The target is the addiction module toxin RelE, from the Patescibacteria group.

Target sequence: MYRVQFTESASKDLKKLDRRYLKAVNKALDKLADFPTVGKPLKGELQGFWKLRFSRYRIIYQIIERKLLIIVFEVRHRKDVYR

Starting nanobody, numbered sequentially along the chain: QVQLQESGGGLVQAGGSLRLSCAASGNTDNINGMGWYRQAPGKERELVASIILGVIVNYADSVKGRFTISRDNAKNTVYLQMNSLKPEDTAVYYCAARSNGSVVDYRPTPDDYNYWGQGTQVTVSS

Every structure and binding outcome here was computed, and none was measured.

The I56S mutant was a poorer predicted binder than the starting design. In the nanobody's CDR2 loop, Ile56 had rested against the target's Phe6 and Leu29. With serine there, no reliable complex emerged, suggesting that a small polar side chain could not cover this hydrophobic patch.

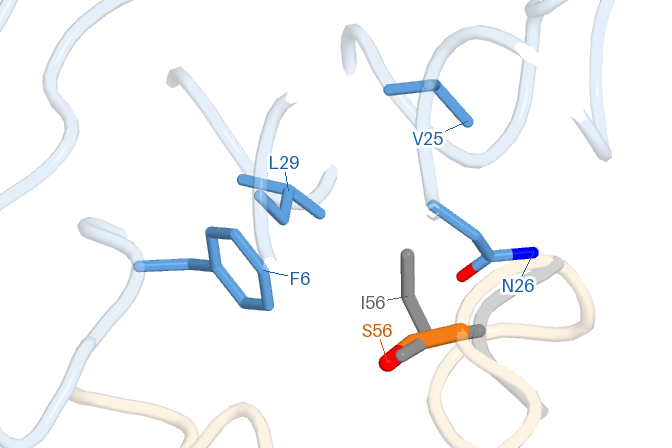
I56S is shown near the target's Phe6, Asn26 and Leu29, with the old side chain gray, the new one orange and target residues blue. The close-ups each come from a single predicted structure, whose polar contacts are dashed; the text follows the consensus of the predictions, so the two can differ.

With L53S, predicted affinity was lower. Leu53, also in CDR2, had lain against the target's Phe6, Ser11, Leu14 and Lys15, bridging a strand and a helix. The mutant could not be placed with confidence, probably because serine lacked the nonpolar bulk to span them.

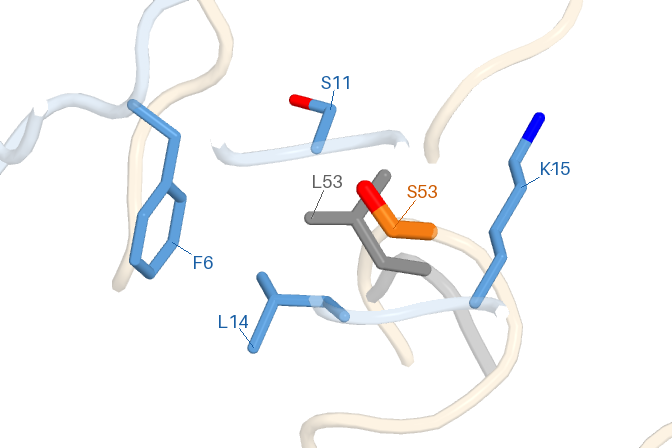
L53S is shown with the target's Phe6, Ser11, Leu14 and Lys15.

S102G+Y106P, in CDR3, brought a predicted loss and an uncertain binding mode. The binder's Ser102 and Tyr106 had made backbone hydrogen bonds to the target's Glu8 and Val4, respectively. The tyrosine had also touched Val4, Phe6 and Leu29 and hydrogen-bonded to Asp30 and the Asn26 backbone. Proline has neither a backbone NH nor an aromatic ring, making it the likelier cause, although glycine's flexibility may have contributed.

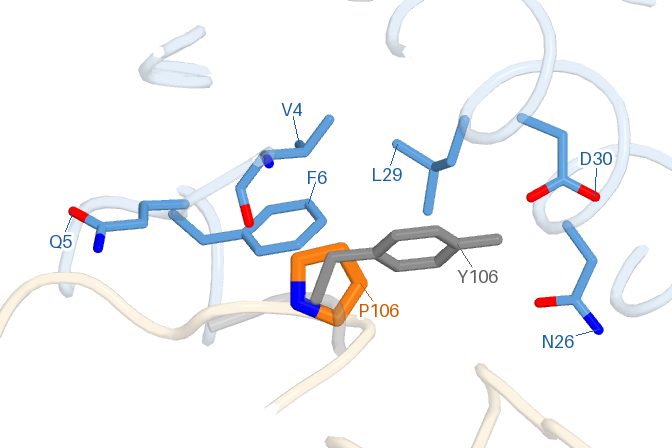
Y106P is shown with the target's Val4, Phe6, Asn26, Leu29 and Asp30.

Y106I+R107L ranked lower, again without a dependable structure. Isoleucine kept position 106 hydrophobic but lacked tyrosine's reach and hydroxyl, while leucine could not reproduce the salt bridge from the binder's Arg107 to the target's Asp30. Losing both side-chain links to that aspartate may explain the result.

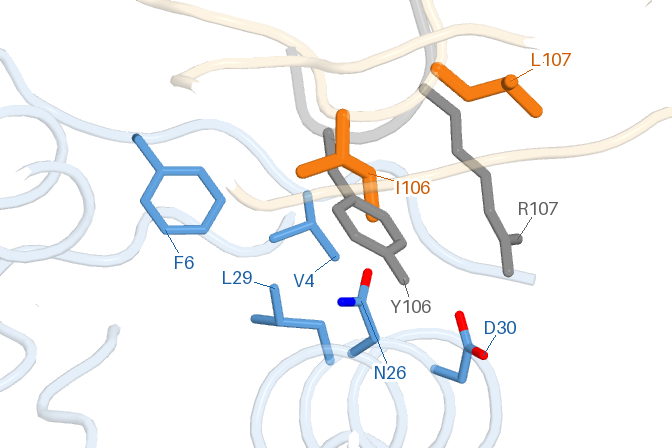
Y106I+R107L is shown with the target's Val4, Phe6, Leu29 and Asp30.

I56L produced a large predicted gain and became the parent. Leucine kept isoleucine's contacts with the target's Phe6 and Leu29 and also reached Leu14. The two side chains are isomers, so moving the branch farther from the backbone probably improved the fit. The gain came despite losing the backbone bond between the binder's Ser102 and the target's Glu8.

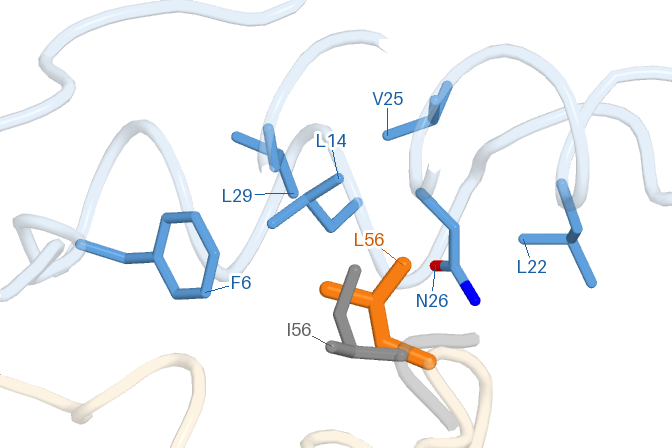
I56L is shown with the target's Phe6, Leu14 and Leu29.

L56Y+V103Y+V104E was predicted to be severely damaging, and its placement was unresolved. Tyrosine may have been too large for the binder's Leu56 site. In CDR3, Val103 had touched the target's Gln5, while Val104 had packed against Phe6 and bonded to its backbone. Glutamate would put a charge beside that ring, but the replacements could not be judged separately.

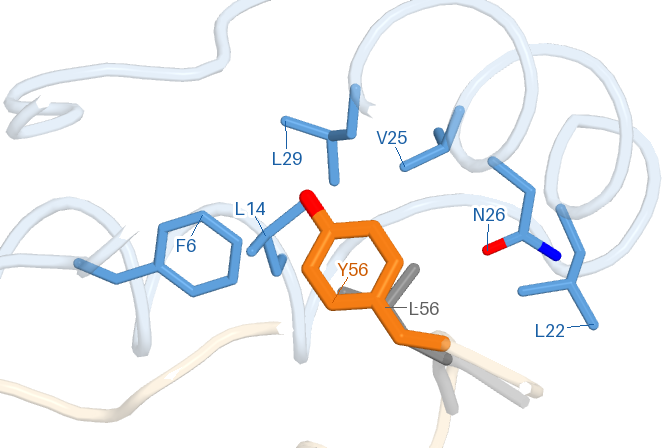
L56Y is shown with the target's Phe6, Leu14, Val25 and Leu29.

Predicted affinity was much lower for V55P+L56A, which gave no trustworthy complex. The binder's Val55 had contacted the target's Leu22. Proline may have distorted CDR2, while alanine removed most of the side chain that had reached the target's Phe6, Leu14 and Leu29.

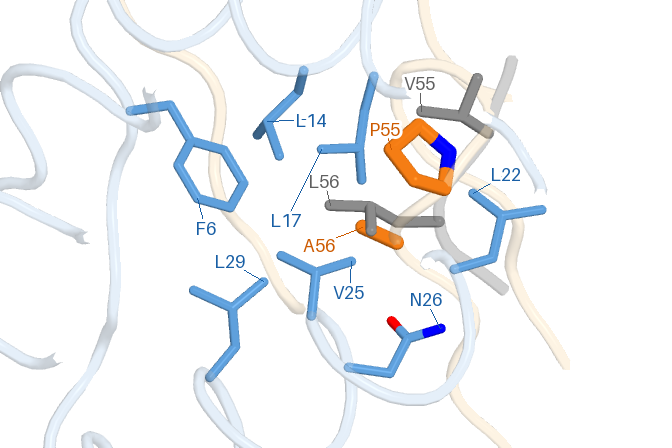
V55P+L56A is shown with the target's Phe6, Leu14, Leu22 and Leu29.

S102L+R107Y was a poorer predicted binder. Like serine, the binder's Leu102 only grazed target residues 6 to 8. Tyr107 gained contact with the target's Met1 and Ala33 but traded the Asp30 salt bridge for a hydrogen bond. The binder's Asp105 also lost its salt bridge to the target's Arg3. The added packing apparently did not repay the lost charge pairing.

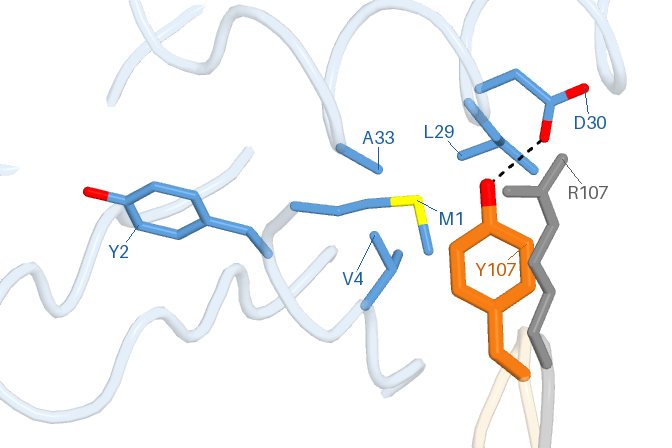
R107Y is shown with the target's Met1, Asp30 and Ala33.

L53F+R107G+D112N ranked far lower, with no credible binding mode. Phenylalanine may have crowded the space that the binder's Leu53 had occupied. The other replacements removed the charges pairing the binder's Arg107 with the target's Asp30 and the binder's Asp112 with the target's Arg3. Any of these could have mattered.

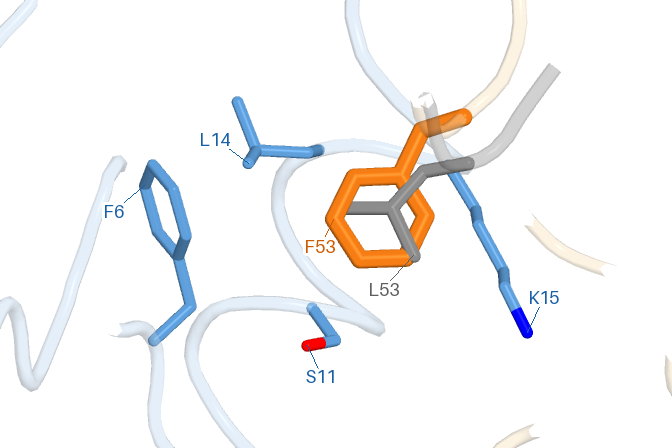
L53F is shown with the target's Phe6, Ser11, Leu14 and Lys15.

V103I was predicted to be tolerated, ranking about level with the parent, and was not kept. Isoleucine leaned on the target's Gln5 as valine had, so its extra carbon seemed to add little. The backbone bond from the binder's Ser102 to the target's Glu8 returned without evident benefit.

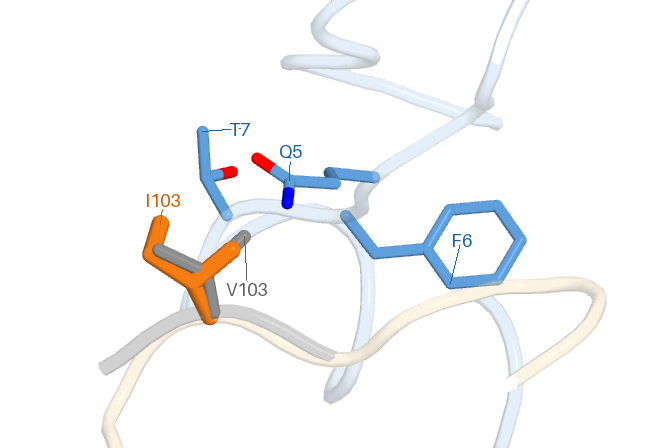
V103I is shown with the target's Gln5, Phe6 and Thr7.

V55S+V103I+D105A led to a predicted loss. The binder's Ser55 still touched the target's Leu22, but Ala105 gave up aspartate's salt bridge to the target's Arg3 and hydrogen bond to Gln5. The binder's Leu56 also lost contact with the target's Leu29, although the Glu8 backbone bond reappeared. Because V103I alone had been neutral, the smaller side chains at 55 and 105 were the likelier causes.

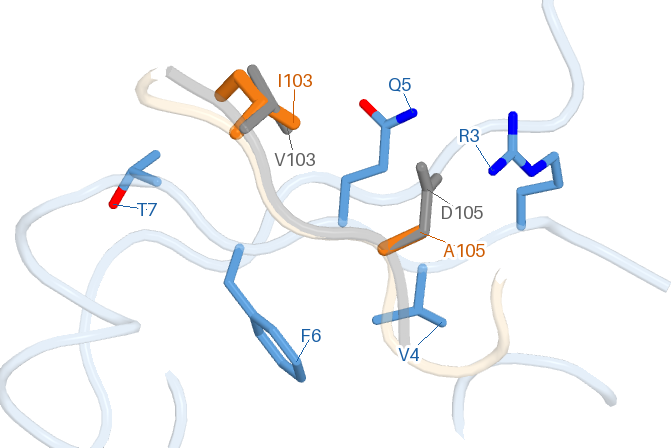
D105A and V103I are shown with the target's Arg3, Val4 and Gln5.

V55L+V103I+T109R ranked higher and became the parent. The binder's Leu55 extended beyond the target's Leu22 to Lys15 and Arg19, whose long side chains offer nonpolar surface, while Leu53 lost its Lys15 contact. Ile103 stayed on the target's Gln5, and Ser102 regained the Glu8 bond. In CDR3, Thr109 had made no steady contact, whereas Arg109 lay against the target's Arg3 despite their like charges. Broader packing at 55 was a plausible explanation, but was not separated from the effect at 109.

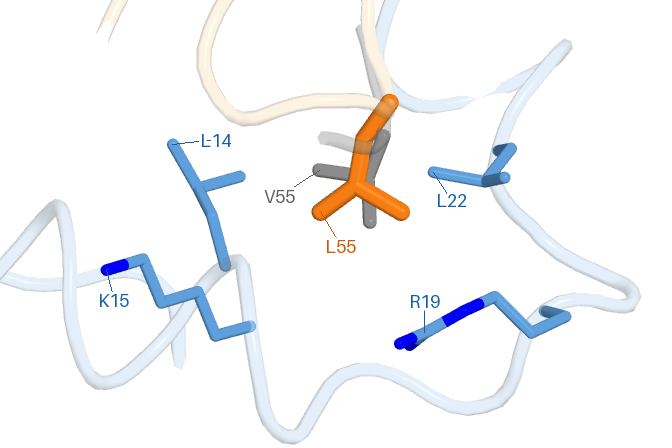
V55L is shown with the target's Leu14, Lys15, Arg19 and Leu22.

S102K left predicted affinity essentially unchanged, and the parent stayed. The binder's serine had touched the target's Glu8 and bonded to its backbone, whereas lysine only brushed that region and formed no salt bridge. This again suggested that the Glu8 bond was dispensable.

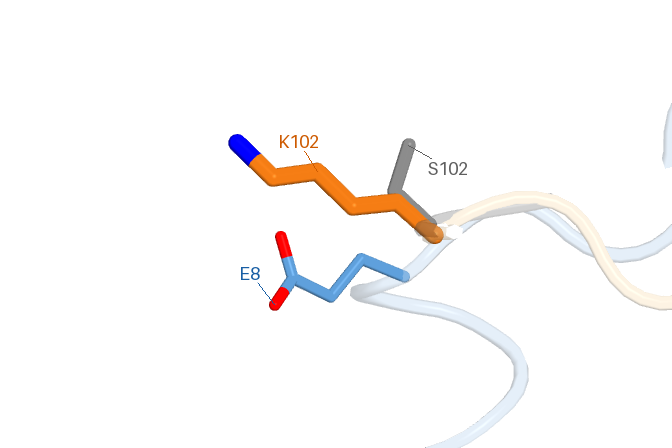
S102K is shown beside the target's Glu8.

V104N+Y106W+R107V caused a large predicted loss, leaving the complex uncertain. Asparagine made the binder's contact with the target's Phe6 polar. Tryptophan added bulk and removed the hydroxyl of Tyr106, which in this parent hydrogen-bonded to the target's Asn26 and Asp30. Valine could not form the Asp30 salt bridge. No single cause stood out.

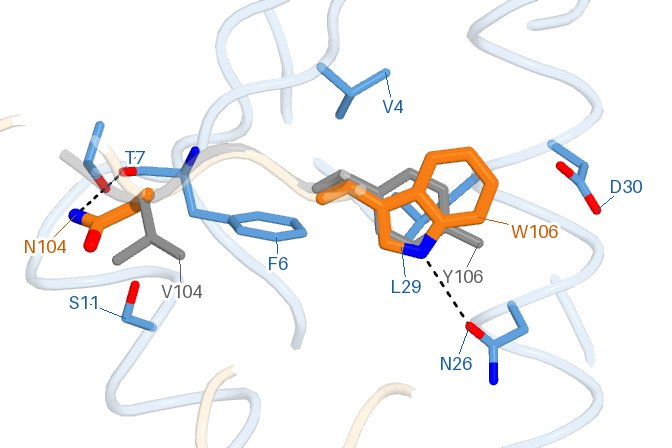
Y106W and V104N are shown with the target's Val4, Phe6, Asn26 and Asp30.

Predicted affinity was lower with V57L+V104I+D112W. The binder's Leu57 kept its backbone bond to the target's Asn26, and Ile104 preserved valine's interactions with Phe6. Trp112, however, made no lasting contact in place of the salt bridge to the target's Arg3, and the binder's Tyr106 lost a hydrogen bond to Asn26. These losses may account for the drop.

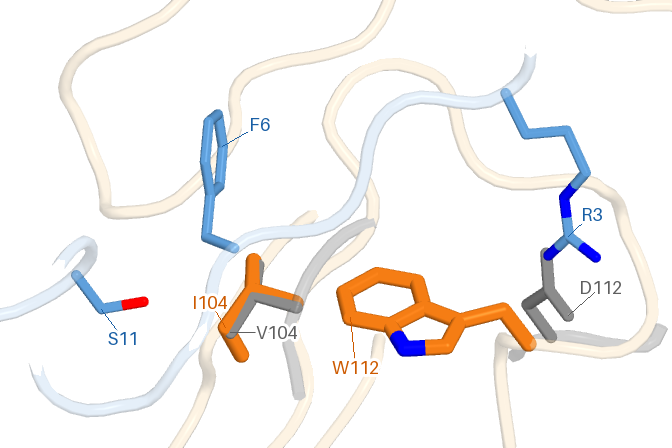
V104I and D112W are shown with the target's Arg3, Phe6 and Ser11.

D112E ranked lower than the parent. The longer glutamate retained aspartate's salt bridge to the target's Arg3, so the contacts did not explain the difference.

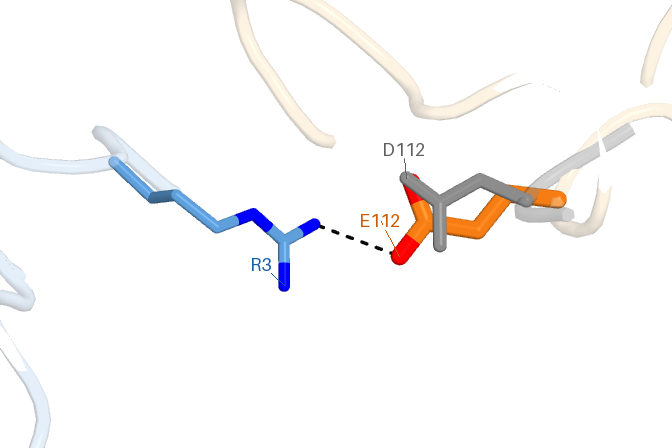
D112E is shown beside the target's Arg3.

D105L+D112E was predicted to be advantageous and became the parent. The binder's Glu112 still paired with the target's Arg3, while Leu105 barely met the target, giving up aspartate's bonds to Arg3 and Gln5. The binder's Leu56 gained contact with the target's Val25, Leu55 lost Arg19, and the Glu8 backbone bond disappeared. Since D112E alone had ranked lower, D105L made the difference in this background. The contacts did not clearly show why.

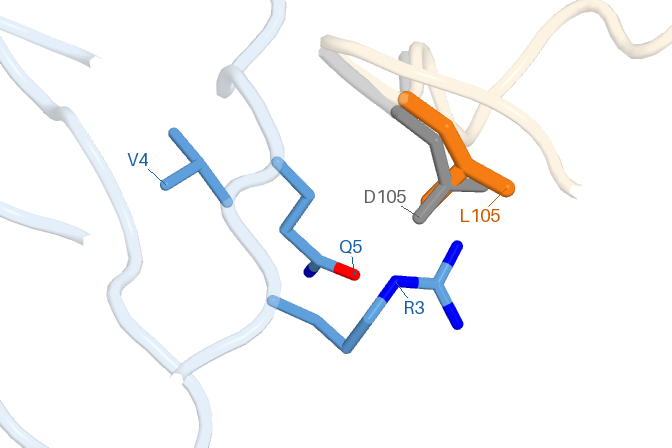
D105L is shown with the target's Arg3, Val4 and Gln5.

L56D was a much poorer predicted binder. Aspartate exchanged leucine's packing against the target's Phe6 and Val25 for a salt bridge to Arg19 and a backbone bond to Asn26. The binder's Val57 lost its own Asn26 bond, and contact with the target's Lys15 passed from Leu55 to Leu53. The new polar bonds apparently could not compensate for uncovering the hydrophobic patch.

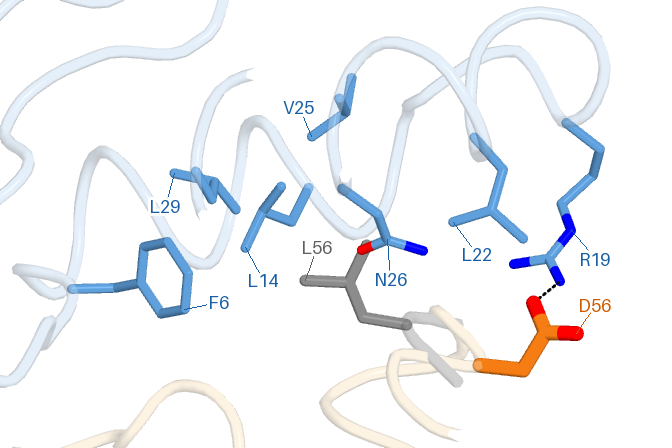
L56D is shown with the target's Phe6, Arg19, Val25 and Asn26.

The best design carried V55L+I56L+V103I+D105L+T109R+D112E. It ranked far above the start, with a confidently predicted interface.

Final sequence: QVQLQESGGGLVQAGGSLRLSCAASGNTDNINGMGWYRQAPGKERELVASIILGLLVNYADSVKGRFTISRDNAKNTVYLQMNSLKPEDTAVYYCAARSNGSIVLYRPRPDEYNYWGQGTQVTVSS

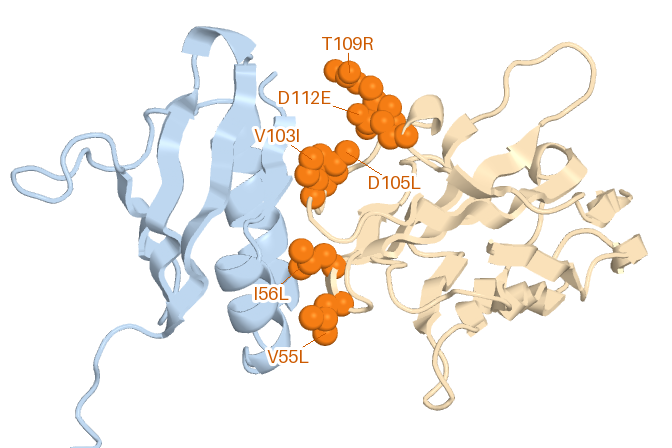
The final complex is shown with the target pale blue, the binder pale orange and the side chains that differ from the start as orange spheres.

Against this target, the predictions favored medium-sized aliphatic side chains in CDR2, covering the target's Phe6, Leu14, Leu22 and Val25. Leucine at binder position 56 had the clearest support, outranking isoleucine, while serine and aspartate were predicted to be damaging there. Leucine also outranked serine at 53 and was part of a favorable combination at 55. The backbone of binder residue 57 supplied a bond to the target's Asn26.

In CDR3, the favored designs paired the backbones of Val104 and Tyr106 with the target's strand at Phe6 and Val4, with the tyrosine also reaching Leu29, Asn26 and Asp30. They kept Arg107 opposite the target's Asp30 and an acid at 112 opposite Arg3, with glutamate favored only alongside Leu105. Every mutant that replaced Tyr106, Arg107 or that acidic charge ranked lower, though always with other replacements present. Binder positions 102 and 103 tolerated some variation, and 105 did not need a charge. Above all, the predictions argued against trading the hydrophobic packing around the target's Phe6 for small or charged side chains, even when a new salt bridge formed.